# Side-chain edits in a nanobody modelled against a Pectobacterium ASCH domain

The surface covered by the starting nanobody, on an ASCH domain-containing protein from Pectobacterium, consisted mainly of a helix and its flanking loops, where hydrophobic side chains lay among acidic ones.

Target sequence: MVDRSKTVTSLFPDVRSGKKQHTIRWGEGKIIPGPMRYVNADDDFDTLVVQVTEVKTMNFFSVARYLCRLEEWPDEVLLSGMREHYPDSRLDSEVAVIHHLVPLT

Starting binder sequence: QVQLQESGGGLVQAGGSLRLSCAASGRTSSKFIKGWFRQAPGKEREFVAAVDPRGGTTYNADSVKGRFTISRDNAKNTVSLQMNSLKPEDTAVYYCAALRFLPDGAGYLEYWGQGTQVTVSS

In silico complex, binder last:
Amino acid sequence: MVDRSKTVTSLFPDVRSGKKQHTIRWGEGKIIPGPMRYVNADDDFDTLVVQVTEVKTMNFFSVARYLCRLEEWPDEVLLSGMREHYPDSRLDSEVAVIHHLVPLT
Amino acid sequence: QVQLQESGGGLVQAGGSLRLSCAASGRTSSKFIKGWFRQAPGKEREFVAAVDPRGGTTYNADSVKGRFTISRDNAKNTVSLQMNSLKPEDTAVYYCAALRFLPDGAGYLEYWGQGTQVTVSS
Repeated sequence: MVDRSKTVTSLFPDVRSGKKQHTIRWGEGKIIPGPMRYVNADDDFDTLVVQVTEVKTMNFFSVARYLCRLEEWPDEVLLSGMREHYPDSRLDSEVAVIHHLVPLT
Repeated sequence: QVQLQESGGGLVQAGGSLRLSCAASGRTSSKFIKGWFRQAPGKEREFVAAVDPRGGTTYNADSVKGRFTISRDNAKNTVSLQMNSLKPEDTAVYYCAALRFLPDGAGYLEYWGQGTQVTVSS
């Protein structure tokens, strides 16, 4: 169950360490800059808050180039790899890429 | 941690053939795209060929279409590049690469081999 103010992630340790400084939301770009809460998918009492600094809306198939700068790989190859994790219905969806600062601590 | 090791490079005359192989030491799964790239002296590294995670679809750069064939064997954790009708302009260091996207937009895992030299003499 996902609260609108919360993001459940299995990559919670990477959020805590600062390795993960973004996340993706499907649908309309309802997220604006400000606080966002992460919830550890493995322990819903383990949470932390990050400060969202920027929200960018794009089609999901553009996310790989935006986030990963995988310029050497052709688009069709990247899309093939993305389809393995994301059903086709998500690739054409508009998504929000949510950038945030590392957690304070 | 994954290390990729290329083999099969060498010297060949124009019109000849070579088969490159890439073995992984470590975990790569059927969820990885696997591919080959090459870098000639003084040039940027360029894409050569790739195969999708399940092996059903292959991709080739226009410059090698009809001459190079990529294949993968997930049971042996290898990917190979059959290179036919070689030309002097195919001379380069050839790199094996593996790429997997992570969930939740967290990025990707990308691994590269050290490269194997292919030299095509005229």

The binder's framework, CDR1 and CDR2 met the target between E72 and E84, while CDR3 also reached target K20, T23, L70 and Y86. All structures and binding effects described here were computed predictions, not measurements. Each variant carried one edit to the incumbent, the best binder up to that point, and was compared with it.

## 1. Y59L

Binder Y59, in CDR2, rested against target E76, V77 and S80. Leucine was predicted to be tolerated, with essentially no change, and the incumbent stayed. It contacted target P74, E76 and V77, suggesting that an aliphatic side chain could stand in for the ring.

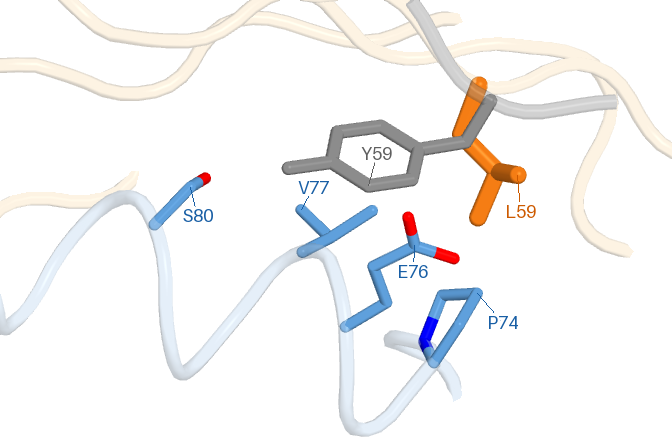
Y59L beside target P74, E76, V77 and S80, with the old side chain gray, the new one orange and target residues blue. These views use one predicted model apiece and draw its polar contacts as dashes; the text counts only contacts that most of the models share.

## 2. G35D

Binder G35, in CDR1, only grazed target W73. With aspartate, predicted affinity was much lower. No reliable pose emerged, so contacts could not explain the result, although burying a carboxylate beside the tryptophan would plausibly be costly.

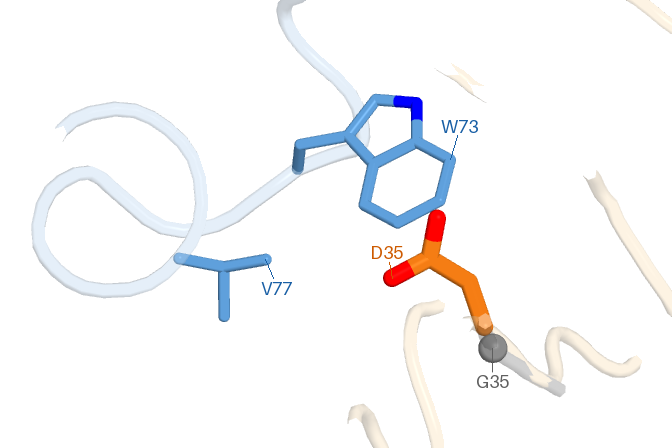
G35D laid onto the earlier design's pose, with target W73 and V77.

## 3. P103R

In CDR3, binder P103 made marginal contact with target L11 and Y86. The arginine variant was predicted to bind far more tightly and became the incumbent. R103 lay against target H85 and formed a backbone hydrogen bond to Y86, while binder R54 gained contacts with target S80 and E84. Removing proline frees a backbone NH and relaxes the loop, which may have mattered as much as the new side chain.

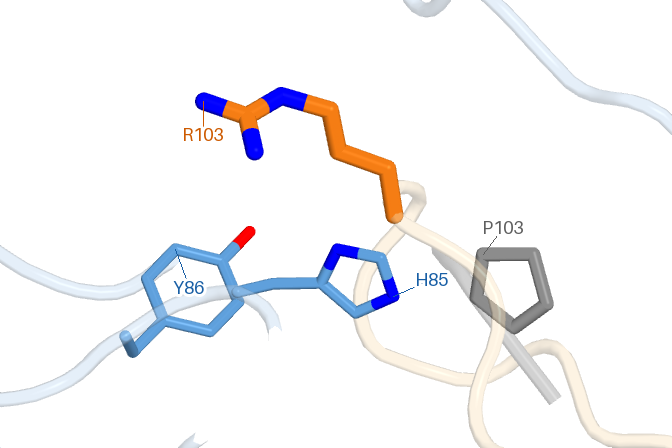
P103R with target H85 and Y86.

## 4. L99F

Binder L99, in CDR3, sat against target L70 and W73. Phenylalanine reduced predicted binding. The ring additionally reached target V77, L78 and G81, but binder D52 and R54 lost their hydrogen bonds to target S80. The added bulk probably disturbed the fit of CDR2 along the helix.

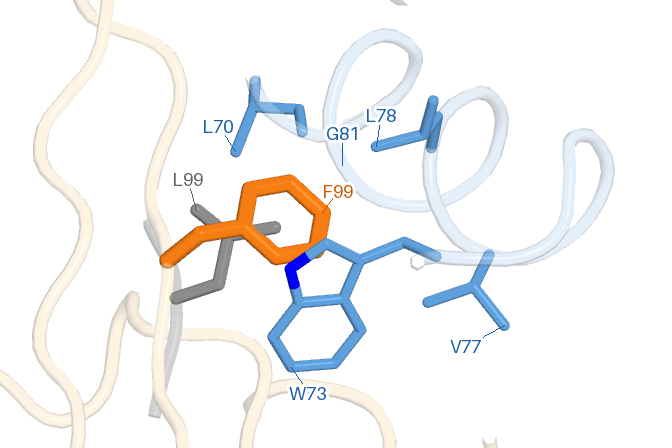
L99F with target L70, W73, V77, L78 and G81.

## 5. G35R

Arginine replaced binder G35, which scarcely met target W73. The edit was predicted to be damaging. R35 only brushed target E72, W73 and V77, the pose moved, and binder F37, A50 and Y59 lost hydrophobic contacts. Together with the aspartate result, this suggested a site ill suited to a larger, charged residue of either sign.

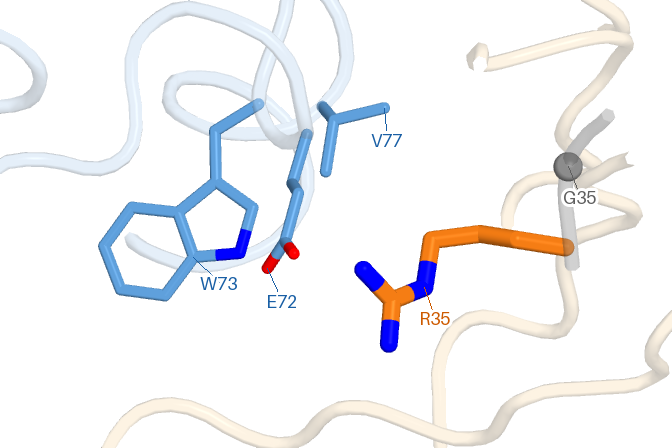
G35R with target E72, W73 and V77.

## 6. Y59R

In the incumbent, binder Y59 covered target E76 and V77. Predicted affinity was far lower with arginine. It touched the same residues without forming a salt bridge, the binder shifted, and polar links to target S80 and E84 were lost. Given that leucine was tolerated, this position appeared to need hydrophobic packing despite the nearby acid.

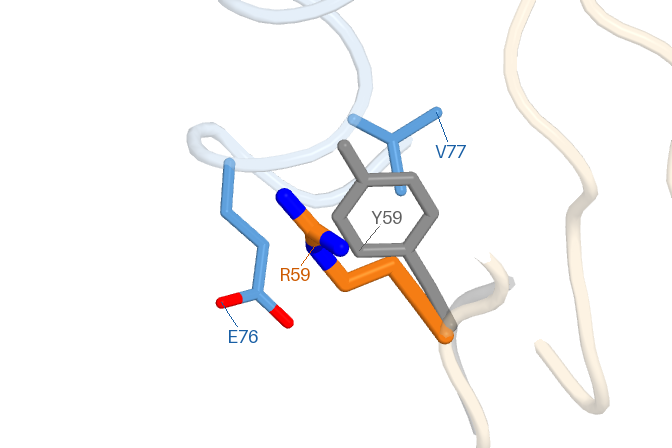
Y59R with target E76 and V77, the old binder laid onto the new pose.

## 7. R54S

Binder R54, in CDR2, hydrogen-bonded to the backbone of target S80 and formed a salt bridge with E84. The serine variant was predicted to bind more weakly. S54 held no stable contact, and the salt bridge from binder R100 to target E84 also disappeared. Serine presumably lacked the necessary reach and charge.

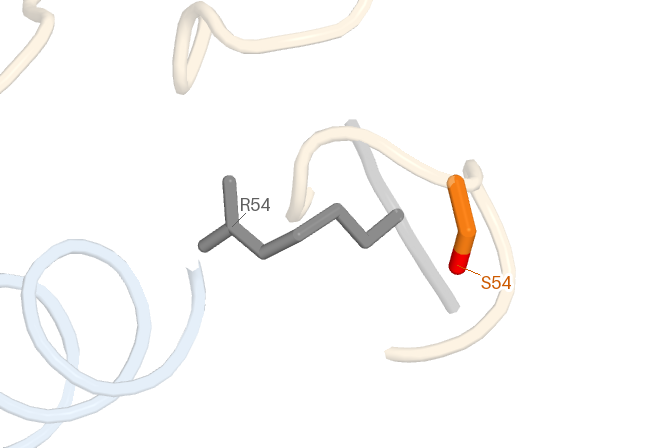
R54S, the old binder laid onto the new pose, with no target residue near enough to draw.

## 8. D52L

Binder D52, also in CDR2, was hydrogen-bonded to target S80. Predicted binding was reduced with leucine. L52 leaned on target S80 and E84, while neighbouring binder R54 lost its salt bridge to the latter. The new packing and rearranged hydrogen bonds apparently did not repay the loss of the original polar network.

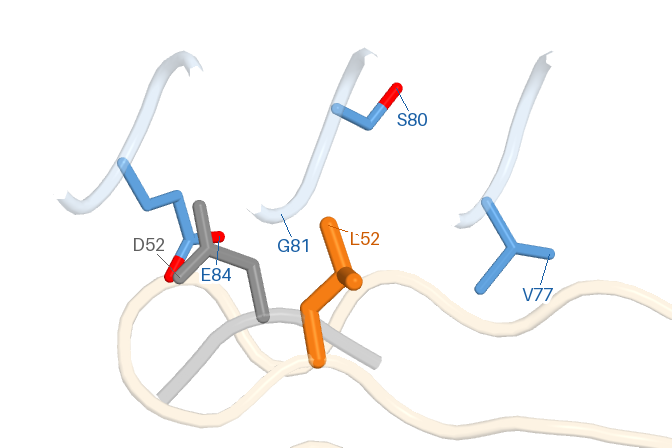
D52L with target V77, S80, G81 and E84.

## 9. G105I

Binder G105, in CDR3, made only glancing contact with target I24, M82 and Y86. Isoleucine was predicted to be advantageous and was carried forward. It packed against target I24, R25 and W26, and its backbone hydrogen-bonded to that of I24. A β-branched side chain favors extended conformations, so it probably supported strand pairing while filling vacant hydrophobic space.

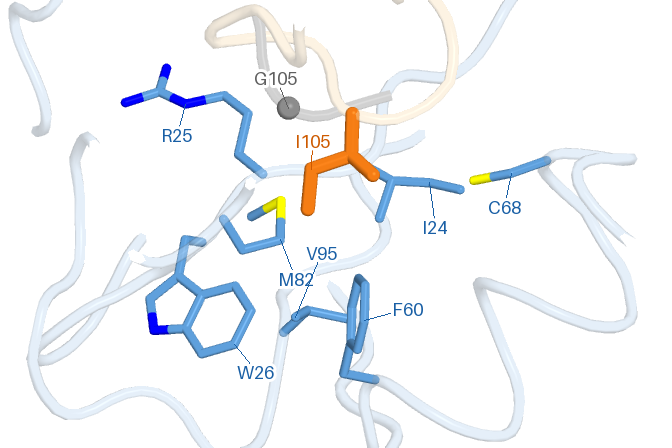
G105I with target I24, R25, W26, F60, C68, M82 and V95.

## 10. L99F with I105 present

Binder L99 still contacted target L70 and W73 when phenylalanine was placed in the new incumbent. Predicted affinity was lower. The ring extended to target V77 and L78, and binder I33 again traded target V77 for S80. The recurrence suggested that the larger residue crowded the helix in either background.

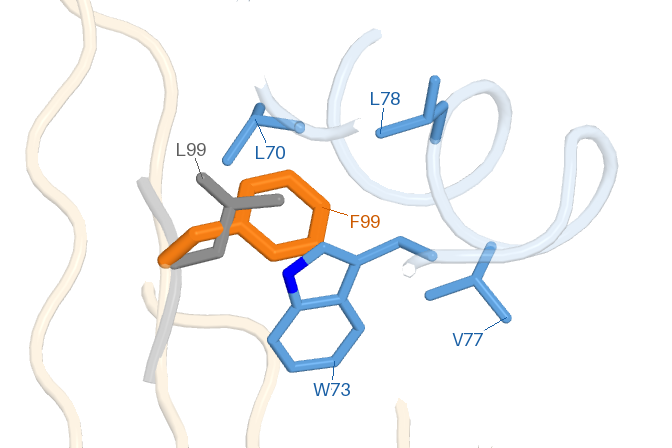
L99F with target L70, W73, V77 and L78, the old binder laid onto the new pose.

## 11. D104N

Binder D104, in CDR3, formed a salt bridge with target K20, hydrogen bonds to T9 and T23, and a backbone pairing with V8. Asparagine was predicted to be severely damaging. It merely skimmed target I24 and Y86. Because the amide nearly preserves the shape of aspartate, the negative charge was probably what held this network together.

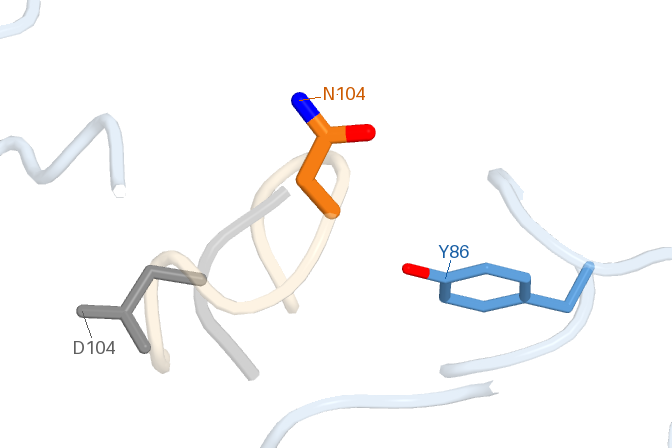
D104N with target Y86, the old binder laid onto the new pose.

## 12. D104L

Leucine took the place of binder D104 among target V8, T9, K20 and T23. Predicted binding was greatly reduced. L104 made only faint contact with target Y86, and binder L102 left target V8 and T9. A hydrocarbon side chain presumably could not satisfy the lysine and threonines.

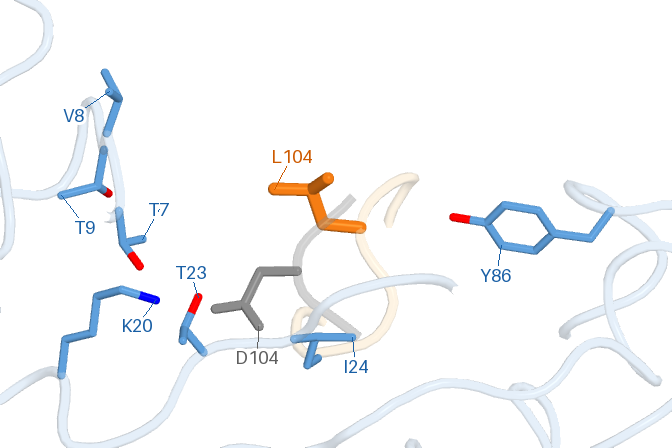
D104L with target T7, V8, T9, K20, T23, I24 and Y86.

## 13. D104I

The same binder aspartate, bonded to target V8, T9, K20 and T23, was changed to isoleucine. This variant was predicted to bind much more weakly. I104 found no lasting contact and the pose changed. All three replacements were thus consistent with a need for the carboxylate.

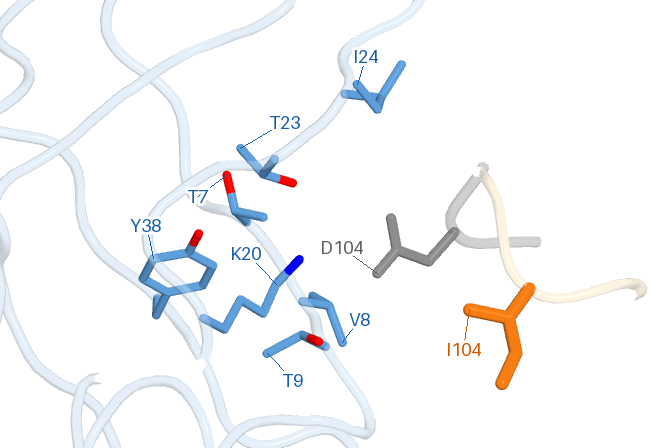
D104I with target T7, V8, T9, K20, T23, I24 and Y38.

## 14. L102F

Binder L102, in CDR3, lay on the target strand at V8 and T9. Phenylalanine improved predicted binding, and this variant became the incumbent. The ring spanned target V8, S10 and A41, while binder Y108 settled against target L67 and R69. Broader nonpolar coverage may have outweighed the loss of some backbone hydrogen bonding to target S10.

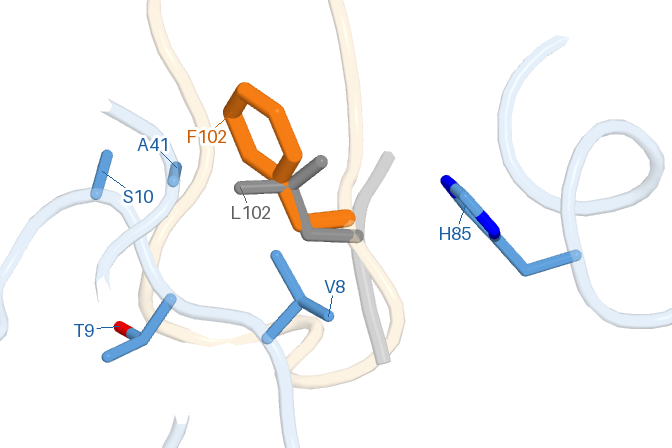
L102F with target V8, T9, S10, A41 and H85.

## 15. G107R

The backbone of binder G107, in CDR3, hydrogen-bonded to target S10. With arginine, predicted affinity was lower. R107 contacted target L11 instead, the pose shifted, and binder F102 came away from target V8 and S10. Accommodating a side chain here probably displaced the loop.

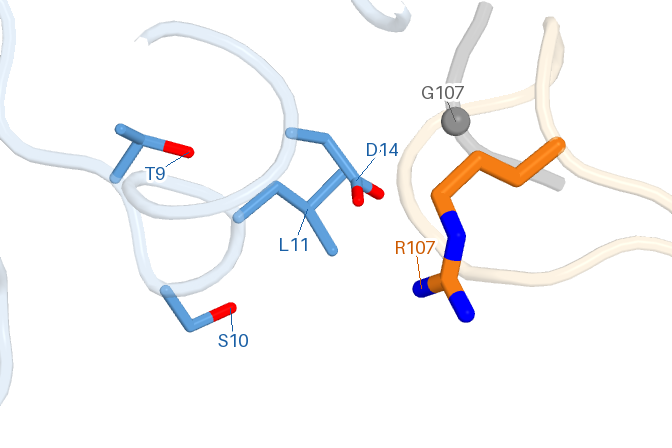
G107R with target T9, S10, L11 and D14.

## 16. F101Y

Binder F101, in CDR3, nestled among target L70, L78, G81 and M82, with a backbone hydrogen bond to H85. Tyrosine sharply reduced predicted binding. It kept those contacts and added target A64, but the binder moved and its R100 and F102 lost interactions. The hydroxyl was likely a poor fit for a snug, nonpolar pocket.

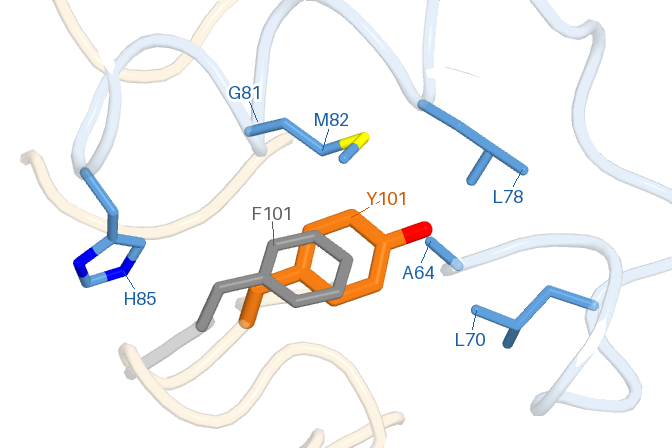
F101Y with target A64, L70, L78, G81, M82 and H85.

## 17. F101M

Methionine replaced binder F101 in the pocket formed by target L70, L78, G81 and M82. The variant was predicted to bind more weakly. M101 retained most contacts but no longer reached target L70, suggesting that a slim, flexible chain filled the space less well than the ring.

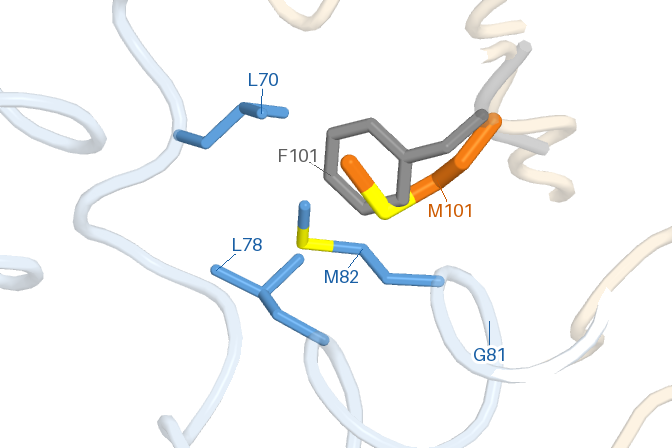
F101M with target L70, L78, G81 and M82.

## 18. G107P

Proline was substituted for binder G107, whose backbone bonded to target S10. The edit was predicted to be highly damaging. P107 touched target L11 without making that bond, and binder F102 lost target V8 and A41. As with arginine, a side chain seemed to disturb the loop, and proline's rigidity and missing NH may have added to the cost.

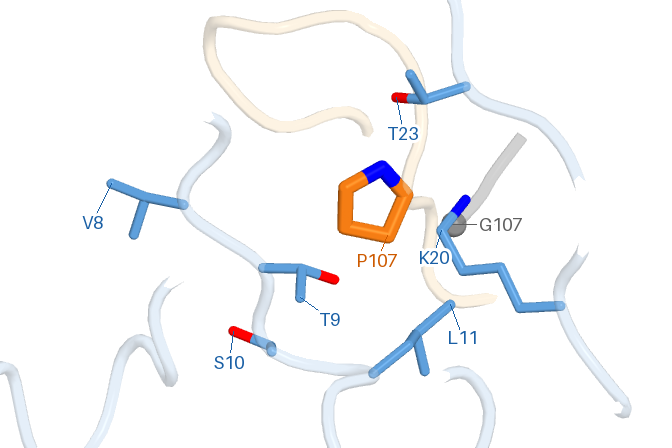
G107P with target V8, T9, S10, L11, K20 and T23.

## 19. E110G

Binder E110, near the end of CDR3, hydrogen-bonded to target W73. Predicted affinity was lower with glycine, which made no persistent contact. Binder G107 and Y108 gained backbone bonds to target S10, but these apparently did not compensate for leaving the indole without its partner.

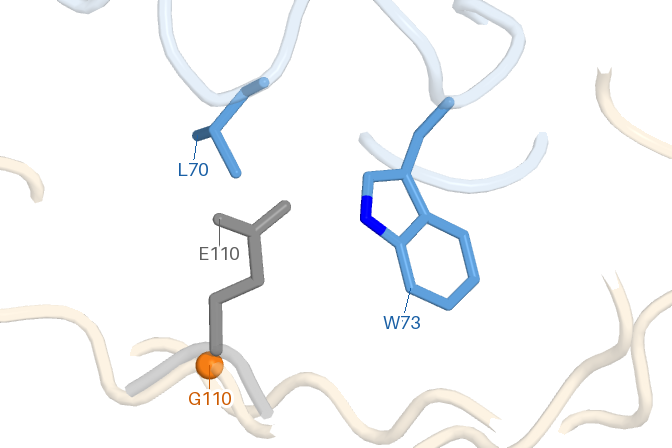
E110G with target L70 and W73.

## The final design

The best design was variant 14, which combined P103R, G105I and L102F. It was predicted to bind far more tightly than the starting nanobody, and its interface was modelled with confidence.

Final binder sequence: QVQLQESGGGLVQAGGSLRLSCAASGRTSSKFIKGWFRQAPGKEREFVAAVDPRGGTTYNADSVKGRFTISRDNAKNTVSLQMNSLKPEDTAVYYCAALRFFRDIAGYLEYWGQGTQVTVSS

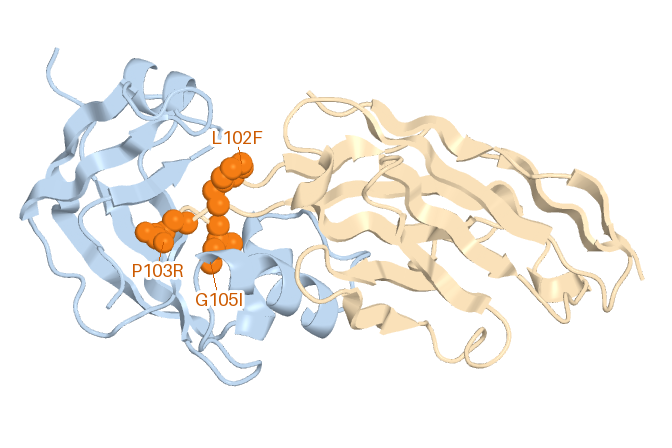
The whole final complex, with the target pale blue, the binder pale orange and the side chains changed from the start as orange spheres.

## What the predictions favored

The predictions favored a CDR3 that joined the target's helical face to its strands. On the helical side, binder position 101 preferred phenylalanine in the pocket by target L78 and M82, and position 99 preferred leucine to a larger ring. On the strand side, the preferred binder residues were aspartate at 104 for target K20, T9 and T23, isoleucine at 105 against target I24 to W26, and phenylalanine at 102 over target V8 and A41. Arginine was strongly favored over proline at binder 103, and glycine fared best at 107.

Around this core, the models favored keeping binder D52 and R54 as polar partners for target S80 and E84, binder E110 for target W73, and tyrosine or leucine at binder 59. They argued against charge at binder 35 or 59, a neutral residue at 104, a hydroxyl on the ring at 101, and arginine or proline at 107. Added bulk was predicted to help at 102 and 105, whereas at 99 it brought new contacts but lower predicted affinity.